The binder covers a mostly helical, largely hydrophobic surface of GrpE from Desulfovibrionaceae, made of two helical stretches and the loop between them. It is a minibinder of 64 residues that lays two helices of its own against this surface.

Target sequence: MPGKKDNLEMNEEENVAPEADEAAANEMTLSEDELKALCLEHICSTCDVMEQAKEDRLRAMADSENFKKRLSRETDELKKFAAENILSDLLPILDNLDLALNHAKDLEACKDFVMGVDMTRKLFLETLSRHGLEAVGKPGEDFDPNFHEAMGMAQVAELADGSVAQVMQRGYVLKGRIIRPAKVMVNKLT

Starting binder: GRSREERRRRRLFIMNARRAPRELRRVLPQDEEQNGDENRDLVEELRKILRPFVEFIDAFARRS

Co-folded model of the target and the binder:
Amino acid sequence: MPGKKDNLEMNEEENVAPEADEAAANEMTLSEDELKALCLEHICSTCDVMEQAKEDRLRAMADSENFKKRLSRETDELKKFAAENILSDLLPILDNLDLALNHAKDLEACKDFVMGVDMTRKLFLETLSRHGLEAVGKPGEDFDPNFHEAMGMAQVAELADGSVAQVMQRGYVLKGRIIRPAKVMVNKLT
Amino acid sequence: GRSREERRRRRLFIMNARRAPRELRRVLPQDEEQNGDENRDLVEELRKILRPFVEFIDAFARRS
């Protein structure tokens, strides 16, 4: 609504006496919304209680956001490695299957049984791999002290000098975290 | 000799192969709340492998 009209010379009035009666009546019967608006505009900006409440509210909101971010990161770490205890307990089982198959190397008498055990081992390893567990320790791979523990030396002419010659116990890594290094013999051709 | 060594290797193979189902049964939790939702799929997948493996080992042990 125009406070003043384009015809200012005719409508410019200094005196507002007629509106005093309605302004007084409106002030005595102000709606809740009108009172709220007047309070927000003229009182709340200088009110120590309201300013403290606003500051407390903003601080609480910031603290809540920071807590949520921290909790989300902690939860992500827990989810990433949630299976570590179960996987660590599975390692002796995988070792027993490896030992069984080592004893059966070149045995013809129980060939079908050996094949079934080997297929079962592969199914376990495939399942574990889908959940982030990877085996470490294979003849011919480069020796890396982060993933392998040298138990001694061996000579395998077909493999590079300084590589893994023989795997005594397979190691395992869960999503980049070393659960157990492989115990190996290192190839030395000199 | 050679026949005795093969029988020894066969016995060791069977002995170690039979340990795996017993240990897996011990390690796998019976209640999914014990390991939370993240481990539930893993445990169920391992159980699906374990059941036929136990039957396979038992059947072979009876024939040996």
């Amino acid at each position: 609504m125009p406070g003043k009209k384009d015809n200012l010379e005719m409508n410019e009035e200094e005196n507002v006496a007629p509106e005093a009666d309605e302004a007084a009546a409106n002030e005595m019967t102000l709606s809740e919304d009108e009172l709220k608006a007047l309070c927000l505009e003229h009182i709340c900006s200088t009110c120590d209680v309201m300013e403290q409440a606003k500051e407390d509210r903003l601080r609480a909101m910031a603290d809540s956001e920071n807590f949520k971010k921290r909790l989300s990161r902690e939860t992500d770490e827990l989810k990433k490695f949630a299976a570590e205890n179960i996987l660590s307990d599975l390692l002796p089982i995988l070792d027993n299957l490896d030992l069984a198959l080592n004893h059966a190397k070149d045995l013809e008498a129980c060939k079908d049984f050996v094949m079934g055990v080997d297929m079962t081992r592969k199914l376990f390893l495939e399942t574990l791999s889908r959940h982030g567990l990877e085996a470490v320790g294979k003849p011919g791979e480069d020796f890396d002290p982060n993933f392998h523990e040298a138990m001694g030396m061996a000579q395998v002419a077909e493999l590079a000098d300084g590589s893994v010659a023989q795997v005594m116990q397979r190691g395992y890594v869960l999503k980049g975290r070393i659960i157990r290094p492989a115990k190996v013999m290192v190839n030395k051709l000199t | 000799g050679r026949s005795r060594e093969e029988r020894r290797r066969r016995r060791l193979f069977i002995m170690n192969a039979r340990r795996a189902p017993r240990e897996l049964r011990r390690v796998l939790p019976q209640d999914e709340e014990q390991n939370g939702d993240e481990n539930r799929d893993l445990v169920e997948e391992l159980r699906k492998i374990l059941r036929p493996f136990v039957e396979f080992i038992d059947a072979f042990a009876r024939r040996s």

Nothing here is measured in a lab: the structures are computed, and each effect is judged from the modelled interface. Every variant is built on, and compared with, the best design so far, called the baseline. Edits are always to the binder, and residues numbered above 64 belong to the target.

## Variant 1

What do p.Leu12Ala and p.Phe13Gly do in the first helix?

Prediction: They are strongly deleterious, leaving no reliable pose. In the baseline, Leu12 rests on target His103, while Phe13 nestles among Ala100, Ala104, Cys110, Phe113, Val114 and Val117. Glycine probably empties that hydrophobic pocket and loosens the helix, though the shortened Leu12 may contribute.

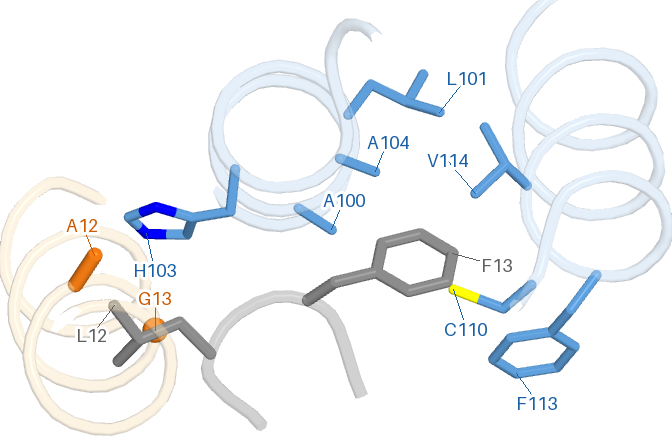
Edits p.Leu12Ala and p.Phe13Gly laid onto the baseline pose, with old side chains gray, new ones orange and target residues, including Ala100, His103 and Phe113, blue. Only one of the repeated predictions is pictured each time, with dashes for its possible hydrogen bonds; a bond that most other predictions lack is treated as absent in the text.

## Variant 2

How does the binder respond to p.Glu23His, p.Phe56Met and p.Phe60Trp?

Prediction: The set is neutral. His23 keeps glutamate's contact with target Ile93. In the second helix, Met56 retains Phe113 and Gly116 and adds Val117, while Trp60 still covers Cys110 and Phe113. Similarly greasy side chains seem able to do the same job at these two positions.

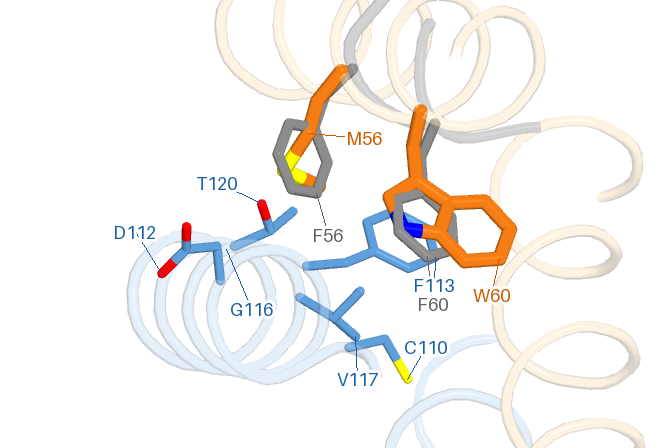
Edits p.Phe56Met and p.Phe60Trp beside target Cys110, Phe113, Gly116 and Val117.

## Variant 3

What follows from p.Ala17Ser, p.Glu23Pro and p.Phe56Ile?

Prediction: Modelled binding is far weaker, and the binder cannot be placed with confidence. Ala17 originally grazes target Ala100 and Val117, Glu23 lies on Ile93, and Phe56 meets Phe113 and Gly116. Proline disrupts helical hydrogen bonding, making it the chief suspect, but the edits are not separated.

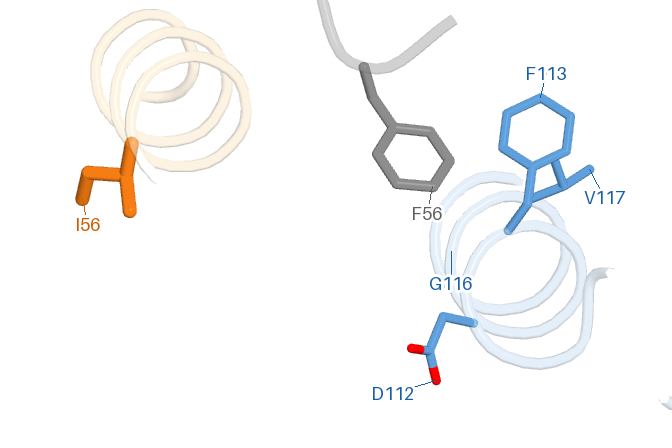
Edit p.Phe56Ile laid onto the baseline pose near target Phe113 and Gly116.

## Variant 4

What happens with p.Arg9Phe and p.Leu46Arg?

Prediction: The pair is strongly deleterious, with no dependable pose. Baseline Arg9 hydrogen-bonds to the backbone of target His103 and Lys105, which phenylalanine's ring cannot do. Leu46 sits against Leu90 and Phe124, an oily setting ill suited to arginine's charge. Either change could be costly.

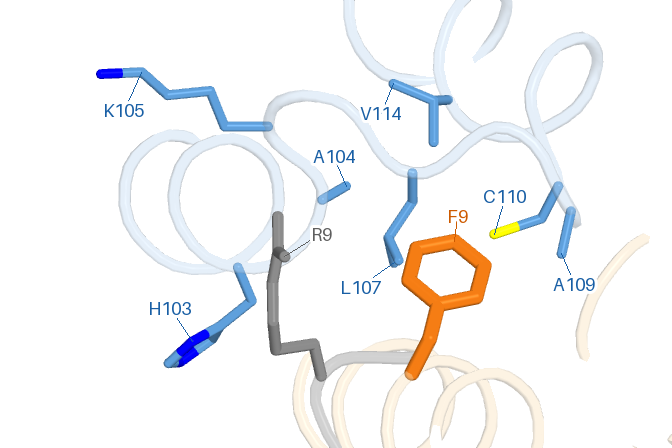
Edit p.Arg9Phe laid onto the baseline pose near target His103, Lys105 and Leu107.

## Variant 5

How do p.Glu6Asn, p.Leu12Met and p.Phe53Leu fare?

Prediction: Expected binding is weaker. Asn6 and Met12 preserve the contacts with target Leu107 and His103, respectively. Phe53 spans Leu97, Val117 and Thr120, but the smaller leucine reaches only Thr120. That lost packing is a plausible cause, although backbone hydrogen bonds from binder Arg9 and Asn39 also disappear.

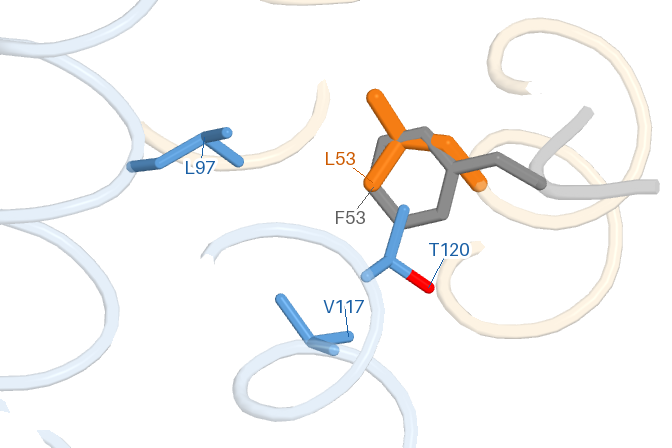
Edit p.Phe53Leu with target Leu97, Val117 and Thr120.

## Variant 6

What is the effect of p.Ile49His with p.Phe60Thr?

Prediction: It is neutral. His49 takes over isoleucine's place on target Leu123 and Phe124, while Thr60 keeps Phe113 but gives up Cys110. Elsewhere, binder Phe53 loses Val117, Leu46 gains Thr127 and Leu128, and Ile14 settles against Phe113. These shifts may offset one another.

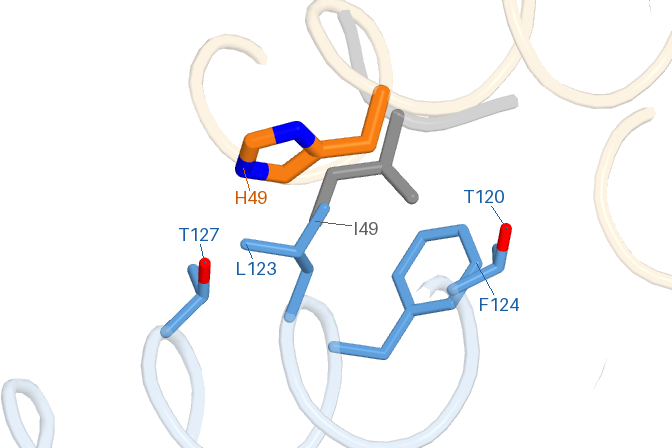
Edit p.Ile49His beside target Leu123 and Phe124.

## Variant 7

Where do p.Ala17Leu and p.Val43Gln lead?

Prediction: They are deleterious. Both original residues only brush the target, whereas Leu17 presses on Ala100, Phe113 and Val117, and Gln43 on Ile86. Binder Asn39 loses Ile86, and Arg9 trades its Lys105 hydrogen bond for a salt bridge to Asp106. The contacts do not clearly explain the decline.

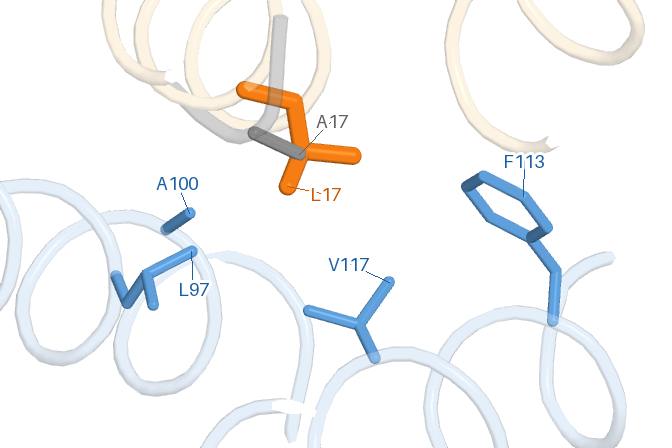
Edit p.Ala17Leu among target Ala100, Phe113 and Val117.

## Variant 8

What comes of p.Glu23Ala and p.Phe53Glu?

Prediction: Computed binding is weaker. Ala23 still touches target Ile93. Glu53 hydrogen-bonds to Thr120 but abandons Leu97 and Val117, and binder Leu24 slips off Phe124. As with leucine at position 53, the setback accompanies lost hydrophobic reach, suggesting that the phenyl ring matters.

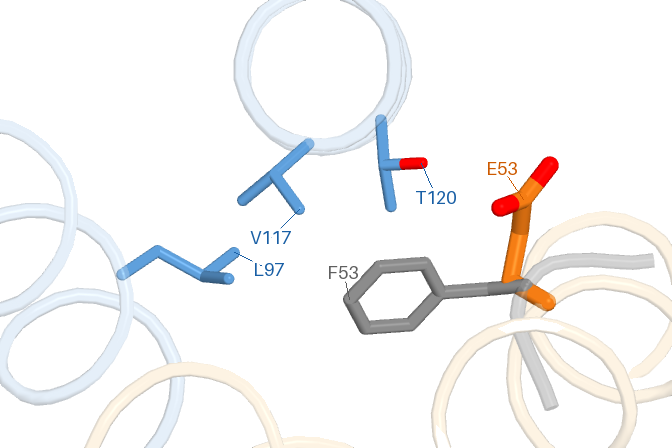
Edit p.Phe53Glu with target Leu97, Val117 and Thr120.

## Variant 9

How does the interface take p.Ile14Leu and p.Glu45Phe?

Prediction: The effect is severely deleterious, and no trustworthy pose emerges. Baseline Ile14 only skims target Phe113. Glu45 does much more, lying against Thr127, forming a salt bridge with Arg130 and hydrogen-bonding to His131. Phenylalanine can supply neither polar interaction, so it is the likelier cause.

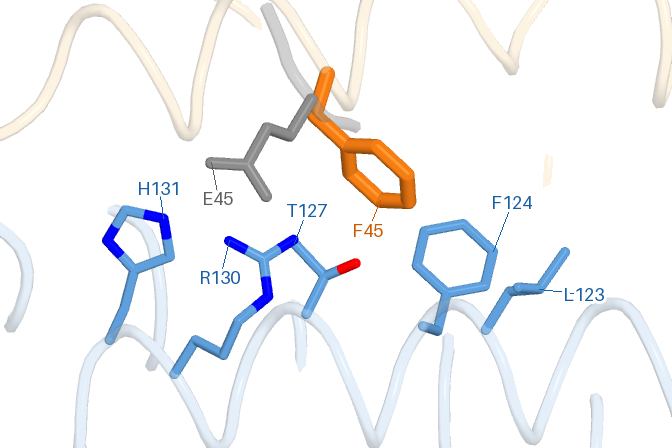
Edit p.Glu45Phe laid onto the baseline pose near target Thr127, Arg130 and His131.

## Variant 10

What changes with p.Arg9His and p.Phe56Tyr?

Prediction: Modelled binding is about the same. His9 loses arginine's hydrogen bonds and has only glancing contact with target His103 and Leu107. Tyr56 keeps the packing on Phe113 and Gly116 and adds hydrogen bonds to the backbone of Asp112 and Phe113. The gain may balance the loss, or Arg9's bonds may be dispensable.

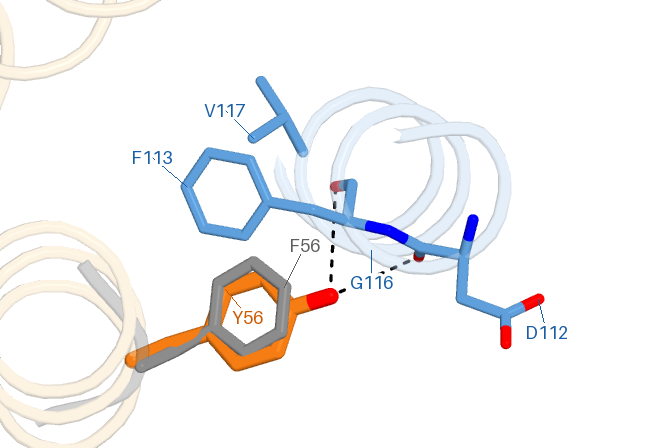
Edit p.Phe56Tyr beside target Asp112, Phe113 and Gly116.

## Variant 11

What do p.Glu38Gln and p.Asn39Met do in the second helix?

Prediction: Together they are deleterious. Gln38 leaves glutamate's partners, target Lys79 and Ala82, and only faintly meets His131 and Lys175. Met39 stays against Ala83 and Ile86 but lacks asparagine's hydrogen bonds to the backbone of Ala82 and Ala83. This edge of the interface seems less well secured.

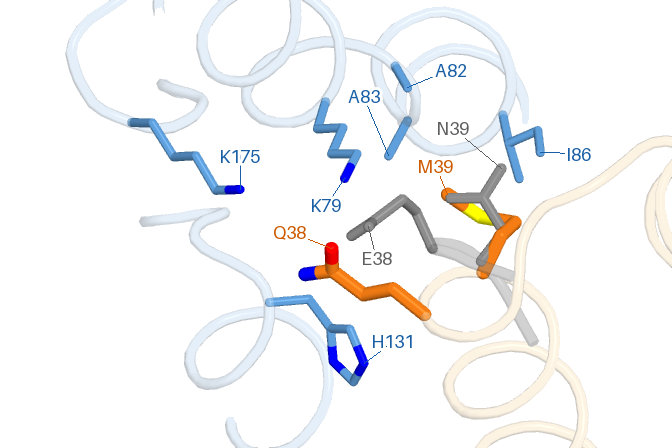
Edits p.Glu38Gln and p.Asn39Met with target Lys79, Ala82, Ala83 and Ile86.

## Variant 12

How do p.Asn39Leu, p.Glu45Tyr and p.Phe56Tyr combine?

Prediction: Expected binding is much weaker, with no well-defined pose. Tyr56, by target Phe113, is tolerated in variant 10, which points toward the other edits. Leu39 removes the amide that bonds to Ala82 and Ala83, and Tyr45 removes the charge that pairs with Arg130. Both positions also change in earlier setbacks.

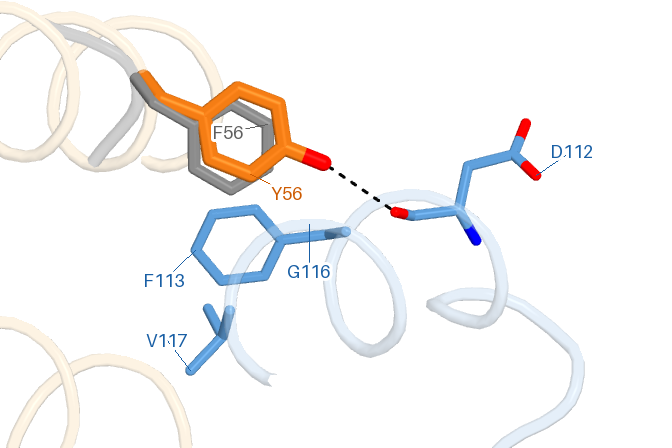
Edit p.Phe56Tyr near target Asp112, Phe113 and Gly116.

## Variant 13

What results from p.Asn16Leu and p.Ala20Ile?

Prediction: The pair is beneficial and becomes the new baseline. Leu16 keeps asparagine's contact with target Ala100 and adds Leu99. Where alanine meets only Leu97, Ile20 also reaches Ile93 and Asn96. Binder Phe13 gains Leu101, although Phe53 loses Leu97. Fuller hydrophobic coverage of this target helix probably helps, but neither edit is tested alone.

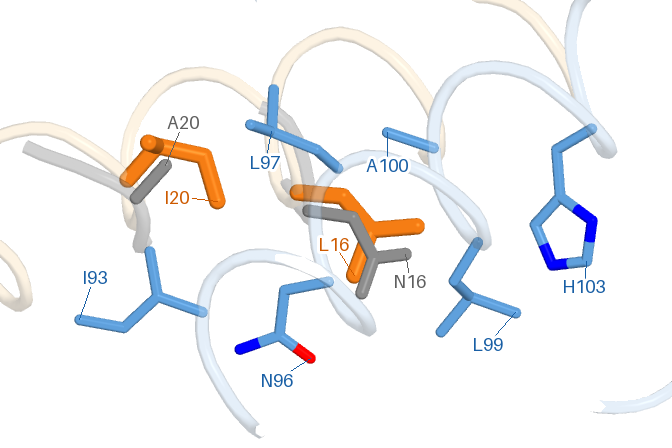
Edits p.Asn16Leu and p.Ala20Ile along target Ile93, Asn96, Leu97, Leu99 and Ala100.

## Variant 14

What about p.Ile14Val, p.Leu24Phe and p.Asp31His?

Prediction: Computed binding is stronger, and all three edits join Leu16 and Ile20 in the baseline. Val14 stays on target Phe113. Phe24 adds Leu90 to leucine's contacts with Ile93 and Phe124. Asp31 has no steady partner, whereas His31 leans on Asn85 and Ile86 and hydrogen-bonds to Asp89. Binder Leu42 also gains Ile86 and Leu128, though Leu16 loses Leu99. Better hydrophobic filling and a hydrogen-bond donor facing an acidic residue may both contribute.

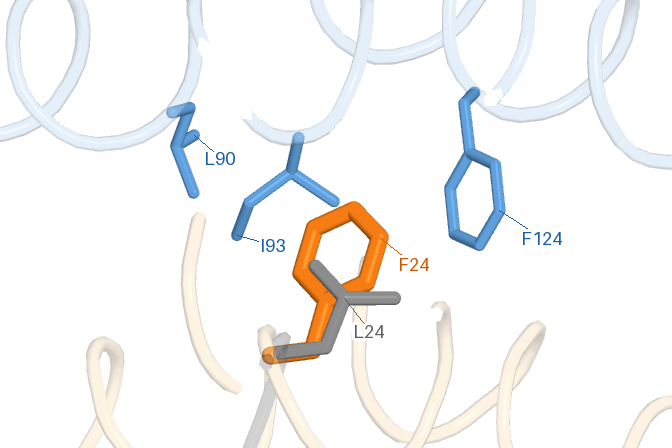
Edit p.Leu24Phe among target Leu90, Ile93 and Phe124.

## Variant 15

How do p.Arg9Phe and p.Leu42Thr affect this baseline?

Prediction: They are strongly deleterious. Phe9 lies against target His103, Ala104 and Leu107 but lacks arginine's hydrogen bond to the His103 backbone. Thr42 hydrogen-bonds to His131 while surrendering leucine's packing on Ile86 and Leu128. Since histidine is tolerated at position 9, the missing bond alone seems insufficient. A wholly nonpolar ring there, the lost packing, or both may be responsible.

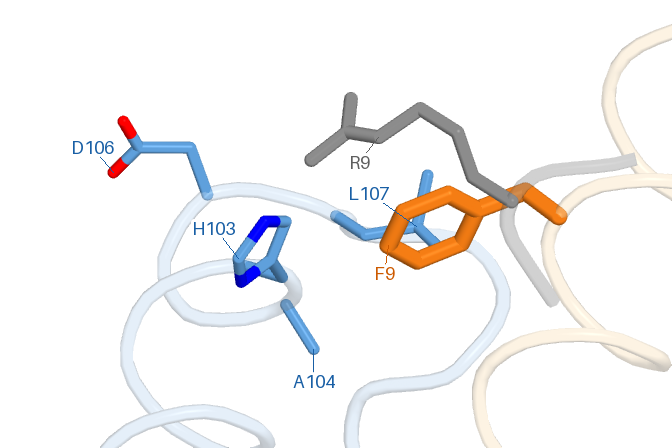
Edit p.Arg9Phe beside target His103, Ala104 and Leu107.

## What the target favors

The best design overall is variant 14, carrying p.Ile14Val, p.Asn16Leu, p.Ala20Ile, p.Leu24Phe and p.Asp31His. Its interface is confidently modelled, and its predicted binding is far stronger than that of the starting binder.

Final binder: GRSREERRRRRLFVMLARRIPREFRRVLPQHEEQNGDENRDLVEELRKILRPFVEFIDAFARRS

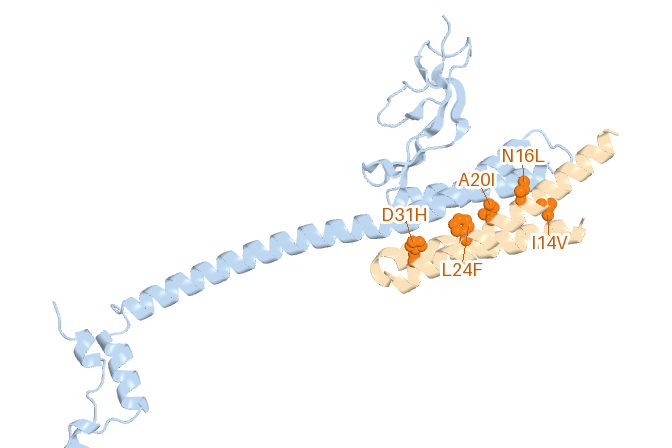
The whole final complex, with the target pale blue, the binder pale orange and side chains that differ from the start as orange spheres.

Because edits always come in groups, preferences at single positions are inferences. The predictions favor a continuous hydrophobic face on the binder: Phe13 in the pocket around target Ala100, Phe113 and Val117, Leu16 and Ile20 along the helix from Ile93 to Ala100, and Phe24 against Leu90 and Phe124. On the second helix they favor Leu42 by target Ile86 and Leu128, Leu46 by Phe124, and Phe53 over Val117 and Thr120.

Around that face, they favor matched polar groups: binder Glu45 for target Arg130 and His131, His31 for Asp89, and a polar residue such as arginine or histidine at position 9. Asn39 appears worth keeping, though it makes no steady contact in the final model. Binder positions 49, 56 and 60 accept some variety.

The predictions argue against shrinking Phe13 or Phe53, putting charge at position 46 or proline at 23, and placing aromatic rings at 45 or phenylalanine at 9. They also caution against bulk for its own sake, since the variant enlarging positions 17 and 43 gains contact there yet is expected to bind more weakly.